# Reading the interface between a minibinder and an ABM domain

The target is an ABM domain-containing protein from a Marinimicrobia bacterium: MALANTPKPPYYAVIFTSQHTGKEKEEYGRTSAKMVDLANKQPGFLGVDSVRDESGKGITSVYWKDKESIDAWRNHPKHKKVKKRGRAIWYENYFLRIAKVEKDYGKI

The starting design is a helical minibinder of 84 residues: GDDLLDIDLANLTDEESERLGRRFIRRLEKGDSLDDMMEIFMAMSPYQQLDAAEAMIDLYEAGKVKSKKAKRFLREALMPIMLQ

Predicted complex (target, then binder):
Amino acid sequence: MALANTPKPPYYAVIFTSQHTGKEKEEYGRTSAKMVDLANKQPGFLGVDSVRDESGKGITSVYWKDKESIDAWRNHPKHKKVKKRGRAIWYENYFLRIAKVEKDYGKI
Amino acid sequence: GDDLLDIDLANLTDEESERLGRRFIRRLEKGDSLDDMMEIFMAMSPYQQLDAAEAMIDLYEAGKVKSKKAKRFLREALMPIMLQ
């Protein structure tokens, strides 16, 4: 999967760190192209970077145009309920950090 | 060609969206294409997707999502929801 190619800052990153439970092991080593396609339909989505090692430890960074795009949908009660149940299928533990990206640089 | 978006998703109730979610799993277990089912799921509204996803999670917890294909569909459908 290609590295995310975000626009010029500022923008936001949701950094999802997790430890996979070992259940459904064959599914936790990659991000599929379909997942990226689904994410691209969400307002404000800018891109995603994701890795997971063979121990099941993983980091996914999802990039968003603004904080409002992140907050409005994620705080909806039904969304909160469904995401909590979904996470319980695959993750022993997980943690999210929401950060403002004020500067970026590099070679893509 | 076939347009999977010919299904009238604008008229789905919450209960119908839940039923469609269960139907995705049943069809996948019987050999239907993951890509075809995913296109239908992608055409649902965000609230319809949440209802369908919740019904699919119910099936998973009941041990009724068994094939690798159906498990992959469940993961791909839920991943954008779980990353927010």
């Amino acid at each position: 999967m290609a590295l995310a190619n975000t626009p010029k800052p500022p923008y936001y990153a949701v950094i999802f760190t997790s430890q996979h439970t070992g259940k459904e092991k064959e599914e936790y080593g990659r991000t599929s192209a379909k997942m990226v396609d689904l994410a691209n339909k969400q307002p404000g989505f800018l891109g995603v970077d994701s890795v997971r090692d063979e121990s099941g430890k993983g980091i996914t960074s999802v990039y968003w145009k603004d904080k409002e795009s992140i907050d409005a949908w994620r705080n909806h009660p039904k969304h909160k309920k469904v995401k909590k149940r979904g996470r319980a299928i695959w993750y022993e533990n997980y943690f999210l950090r929401i950060a403002k990206v004020e500067k970026d640089y590099g070679k893509i | 060609g076939d347009d999977l978006l010919d299904i009238d998703l604008a008229n789905l109730t919450d209960e119908e969206s839940e039923r469609l979610g269960r139907r995705f799993i049943r069809r996948l277990e019987k050999g239907d294409s993951l890509d075809d089912m995913m296109e239908i799921f992608m055409a649902m509204s965000p609230y319809q997707q949440l209802d369908a996803a919740e019904a699919m999670i119910d099936l998973y917890e009941a041990g009724k999502v068994k094939s690798k294909k159906a498990k992959r569909f469940l993961r791909e459908a839920l991943m954008p929801i779980m990353l927010q």

The site mixes exposed helices with a hydrophobic patch on the target's strands. Binder helix 2 lies against target L38, while helix 3 runs past target W73 and the basic residues K78, K81 and R85. Binder helix 4 passes target W90 and M35 and ends near target F16 and V62. Every structure and binding outcome described here is computed, not measured.

Each mutant is made from the template, meaning the best design so far, and all replacements are in the binder.

## Binder helices 2 and 3

The mutant combining M42W, D51Y and Y60R behaves in the prediction as a severely compromised binder. In the template, binder M42 rests on target L38 and K41, binder D51 forms a salt bridge with target K78, and binder Y60 hydrogen-bonds to target E24. The mutant has no reliable bound arrangement. Extra bulk and a lost charge pair are plausible causes, but their effects cannot be separated.

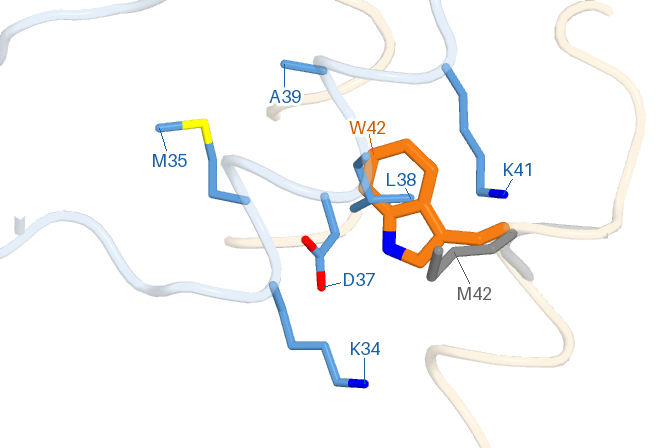
M42W overlaid on the template's pose near target L38 and K41, with the old side chain gray, the new one orange and target residues blue. Here and below, any dashes link polar atoms that lie close in one sampled model; some don't hold up in repeat predictions, and the text doesn't count them.

## The binder's C-terminal end and its surroundings

According to the structural model, P80A, I81L and Q84E together decrease binding. Binder A80 still touches target L38, and binder L81 shifts from target K83 to W73. Binder E84 trades a hydrogen bond with target Q42 for one with W73 and loses contact with H79. Placing a charge among aromatic rings may be costly, although either companion replacement could contribute.

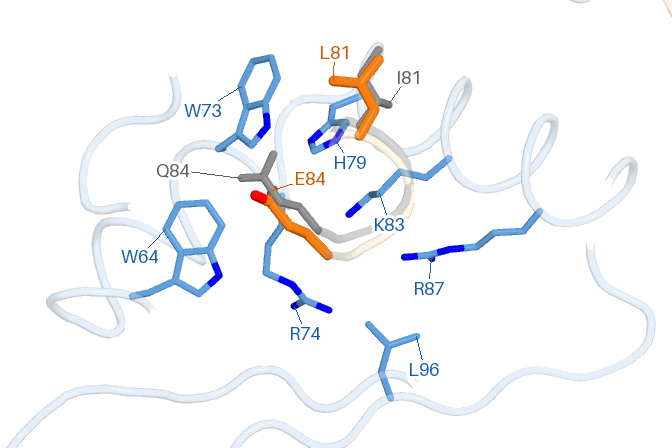
Q84E and I81L among target W64, W73, H79 and K83.

The N11D, A55G and P80I mutant is predicted to bind worse. Of the original residues, only binder P80 steadily touches the target, at L38, and the mutant's placement is uncertain. Isoleucine may fit poorly there, or glycine may destabilize helix 3 by making its backbone more flexible.

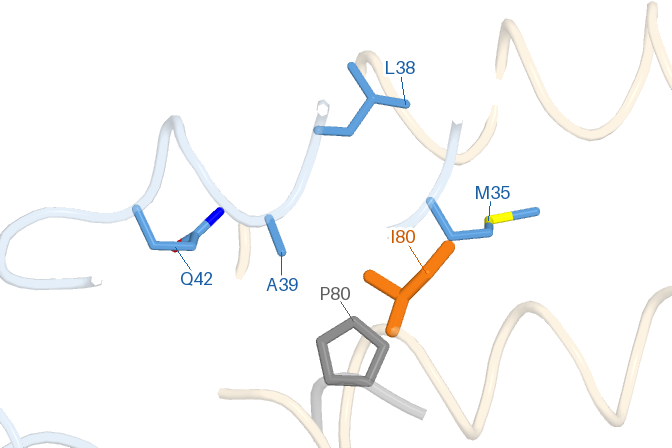
P80I beside target M35, L38, A39 and Q42.

If L83W is tested, it is expected to come out ahead of the template. Binder L83 contacts target F16, T60 and V62, and tryptophan keeps these while reaching V48 and S50. Its broad ring probably fills this largely hydrophobic space more completely. Nearby, binder Q84 gains contact with target W73. L83W is carried forward into the template.

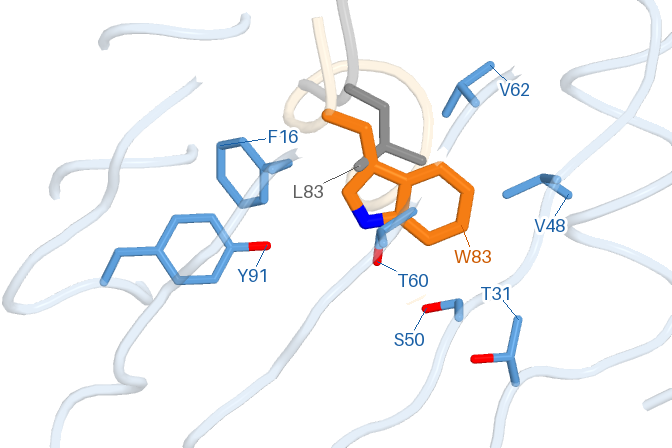
L83W against target F16, V48, S50, T60 and V62.

Q84K is modelled as a much poorer binder. Binder Q84 nestles among target V62, W64, W73 and H79 and hydrogen-bonds to W64, whereas the lysine mutant finds no convincing position. This enclosed setting seems to suit a neutral amide better than a longer, charged side chain.

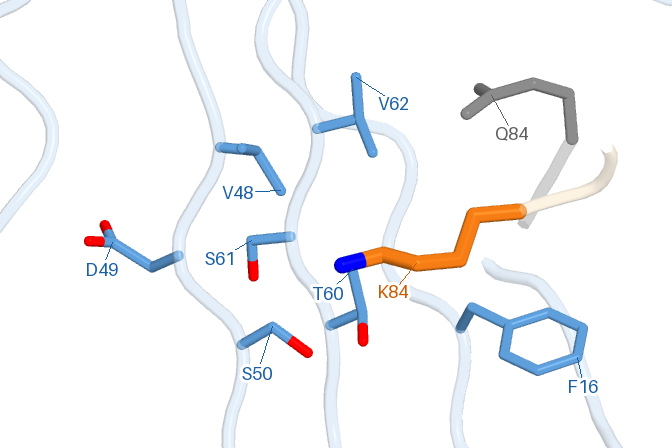
Q84K overlaid on the template's pose near target F16, V48, T60 and V62.

In the model, M42Q, A43R and E61K together leave binding about unchanged. Binder Q42 preserves methionine's contact with target L38 and its backbone hydrogen bond to K41, while binder position 43 still only grazes target K41. Binder K61 gives up the salt bridge to target R85. That pair may be dispensable, or new contacts, such as binder M79 with target W90, may compensate. The template is kept.

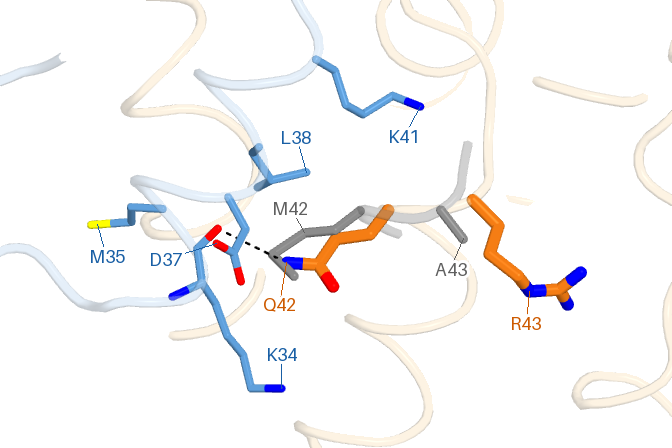
M42Q and A43R near target D37, L38 and K41.

The W83G mutant is predicted to bind far worse. Glycine removes the ring that covers the target's strands, and no dependable complex emerges. With tryptophan ahead of leucine and glycine far behind tryptophan, hydrophobic volume appears valuable here, though glycine may also loosen the helix end.

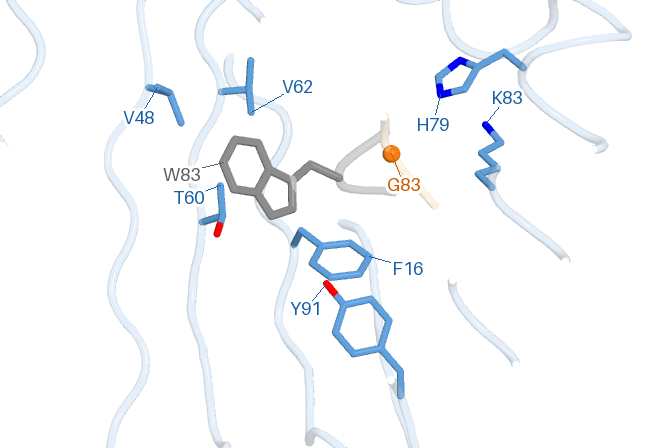
W83G overlaid on the template's pose near target F16, V48, T60 and V62.

## The region around target W73

Combining L50Q, D58F and K68S gives a badly compromised binder in the prediction. Binder L50 normally sits among target W73, K78, H79 and V82, binder D58 pairs with target R85, and binder K68 has no lasting partner. The mutant cannot be placed reliably. It sacrifices both a hydrophobic side chain and a complementary charge, and either might matter.

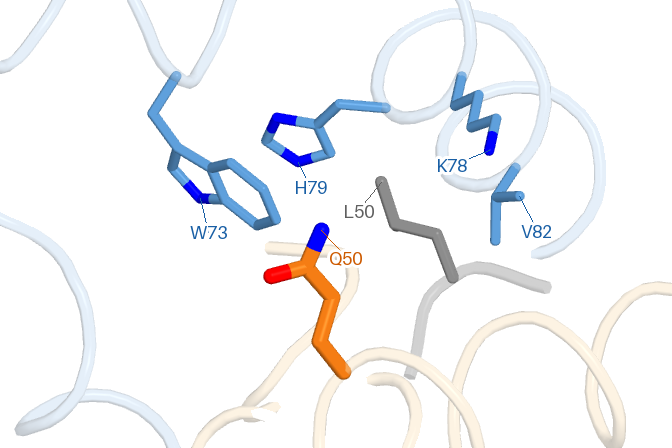
L50Q overlaid on the template's pose among target W73, K78, H79 and V82.

According to the model, M44N sharply decreases binding. Binder M44 lies in a loop without steady target contact, and the mutant's docking is unresolved, so contacts do not explain the result. Methionine may support the binder's own fold between helices 2 and 3.

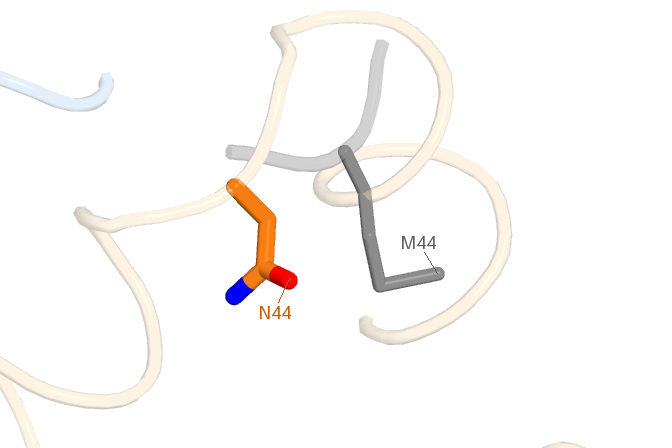
M44N overlaid on the template's pose, with no target residue close enough to draw.

The L50S mutant is computed to bind much worse. Small, polar serine replaces the leucine lying against target W73, K78, H79 and V82, and no trustworthy arrangement remains. This isolates position 50, suggesting that it needs nonpolar bulk and that L50Q could have contributed to the earlier loss.

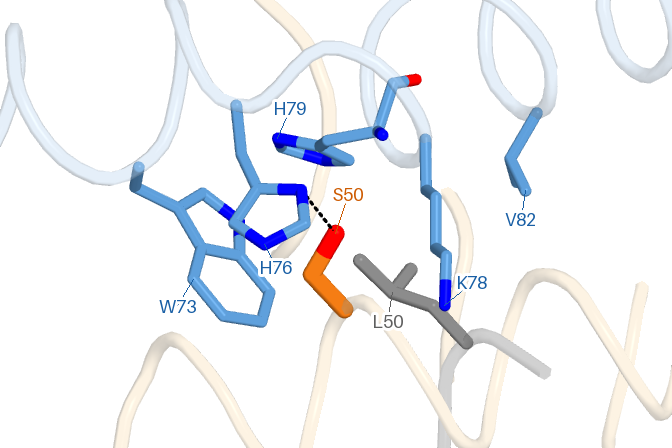
L50S among target W73, H76, K78, H79 and V82.

If Q84R is tested, it is expected to fall far behind the template. Arginine replaces the amide that hydrogen-bonds to target W64, and the complex is again poorly defined. Like lysine, it may be too long or too costly to bury, and nearby target K83 could repel it.

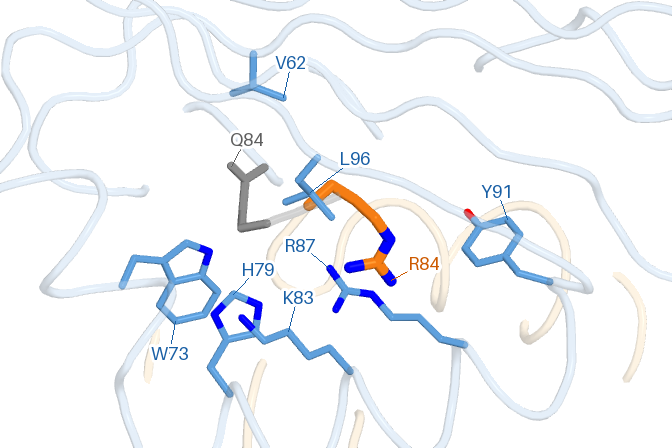
Q84R overlaid on the template's pose near target W73, H79, K83 and R87.

The D6N, Y47E and K68R mutant behaves in the prediction as an improved binder. Binder E47 retains tyrosine's contacts with target W73 and H76 and adds a hydrogen bond to H76. Binder R68 now reaches target E27, while binder position 6 still has no steady partner. A salt bridge also appears between binder D35 and target K34. These polar additions plausibly help, but none is isolated. All three replacements join the template.

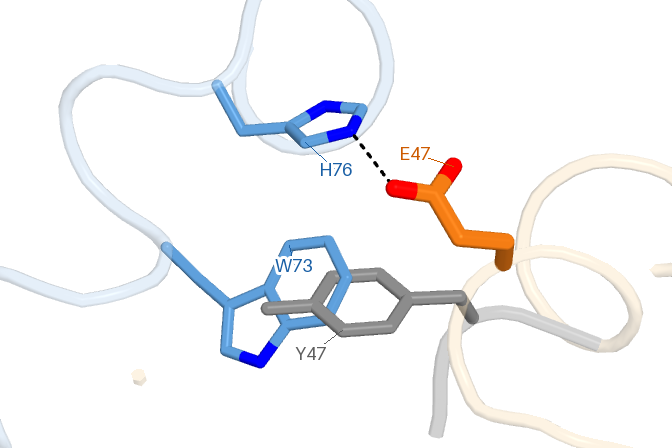
Y47E beside target W73 and H76.

## The charged flanks of the site

According to the model, L34K greatly decreases binding. Binder L34 leans on target K34, and the mutant has no well-defined placement. Leucine can pack against a lysine's hydrocarbon stem, whereas a second lysine may repel its charged tip or disturb the binder's own packing.

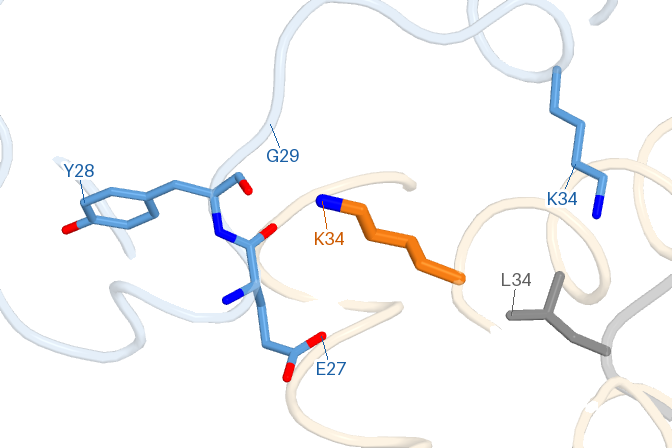
L34K overlaid on the template's pose near target E27, Y28, G29 and K34.

The F41H, Y60T and E76H mutant is predicted to bind worse. Binder H41 still meets target L38. Binder T60 keeps target I89 but loses tyrosine's packing and hydrogen bond with E24, and binder H76 keeps its hydrogen bond to target S32 but loses K34. Shorter reach at position 60 is one possible cause, alongside greater polarity at 41 and the lost negative charge at 76.

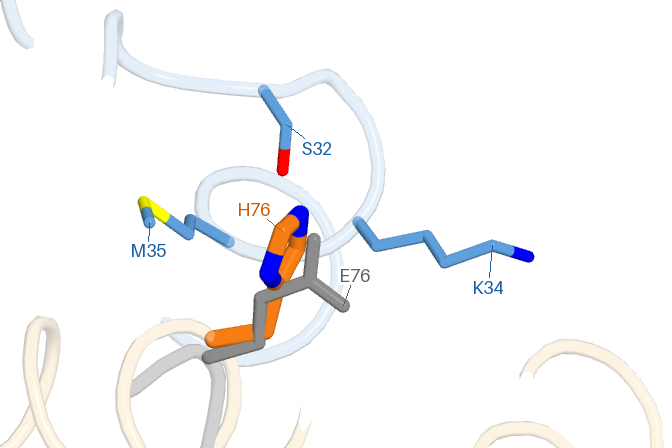
E76H beside target S32, K34 and M35.

If P46M, Q49E and E54K are tested together, they are expected to finish level with the template. Binder M46 extends beyond target W73 to K41, Q42 and P43, and binder E49 turns a glancing contact with target K41 into a salt bridge. Binder K54, however, loses the bridges to target K81 and R85 and puts a positive charge near R85. Gains and losses may cancel, and the template stays.

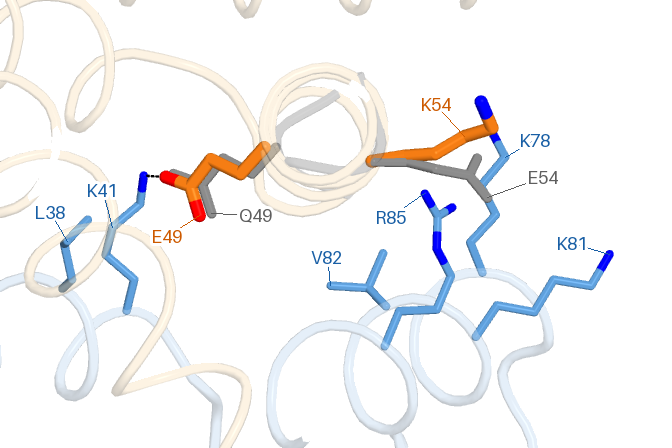
E54K and Q49E with target L38, K41, K81 and R85.

E54Q is modelled as a weaker binder. Glutamine has nearly glutamate's shape but no charge, and it merely brushes target K81, V82 and R85. The missing salt bridges probably account for the decline, which supports the idea that the accompanying replacements offset a cost of E54K.

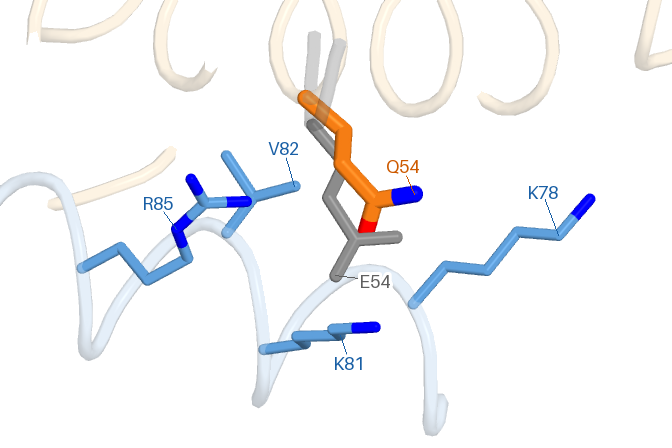
E54Q near target K78, K81, V82 and R85.

## The interface as a whole

The best design carries D6N, Y47E, K68R and L83W and is predicted to bind far better than the starting design: GDDLLNIDLANLTDEESERLGRRFIRRLEKGDSLDDMMEIFMAMSPEQQLDAAEAMIDLYEAGKVKSRKAKRFLREALMPIMWQ

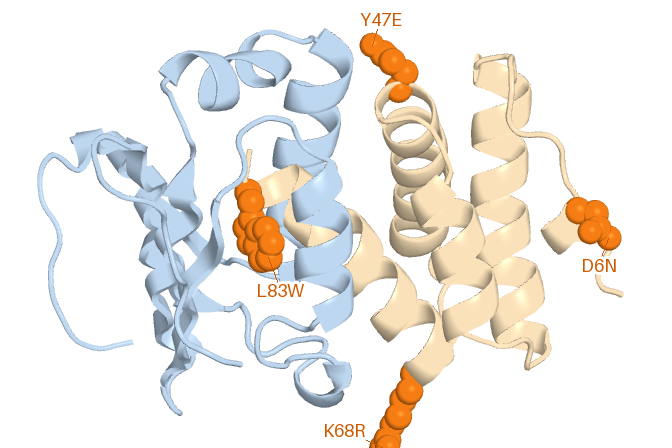
The whole final complex, with the target pale blue, the binder pale orange and side chains that differ from the start as orange spheres.

The predictions favor two hydrophobic anchors. One is a large aromatic at binder position 83, which in the final complex contacts target T31, M35, A39, F45, V48 and V62. The other is leucine at binder position 50, against target W73 and V82. Neutral glutamine is preferred at binder position 84, beside target W64 and W73.

Around these anchors, the models favor complementary polar groups, most clearly glutamate at binder position 54 facing target K81 and R85. Binder E47 near target H76, binder R68 near target E27 and binder Y60 near target E24 are supported only by combined replacements, as is keeping binder P80.

The predictions argue against shrinking either anchor, placing a positive charge at binder position 84 or 34, or neutralizing binder E54. They also favor keeping binder M44, which appears to matter even without steadily touching the target.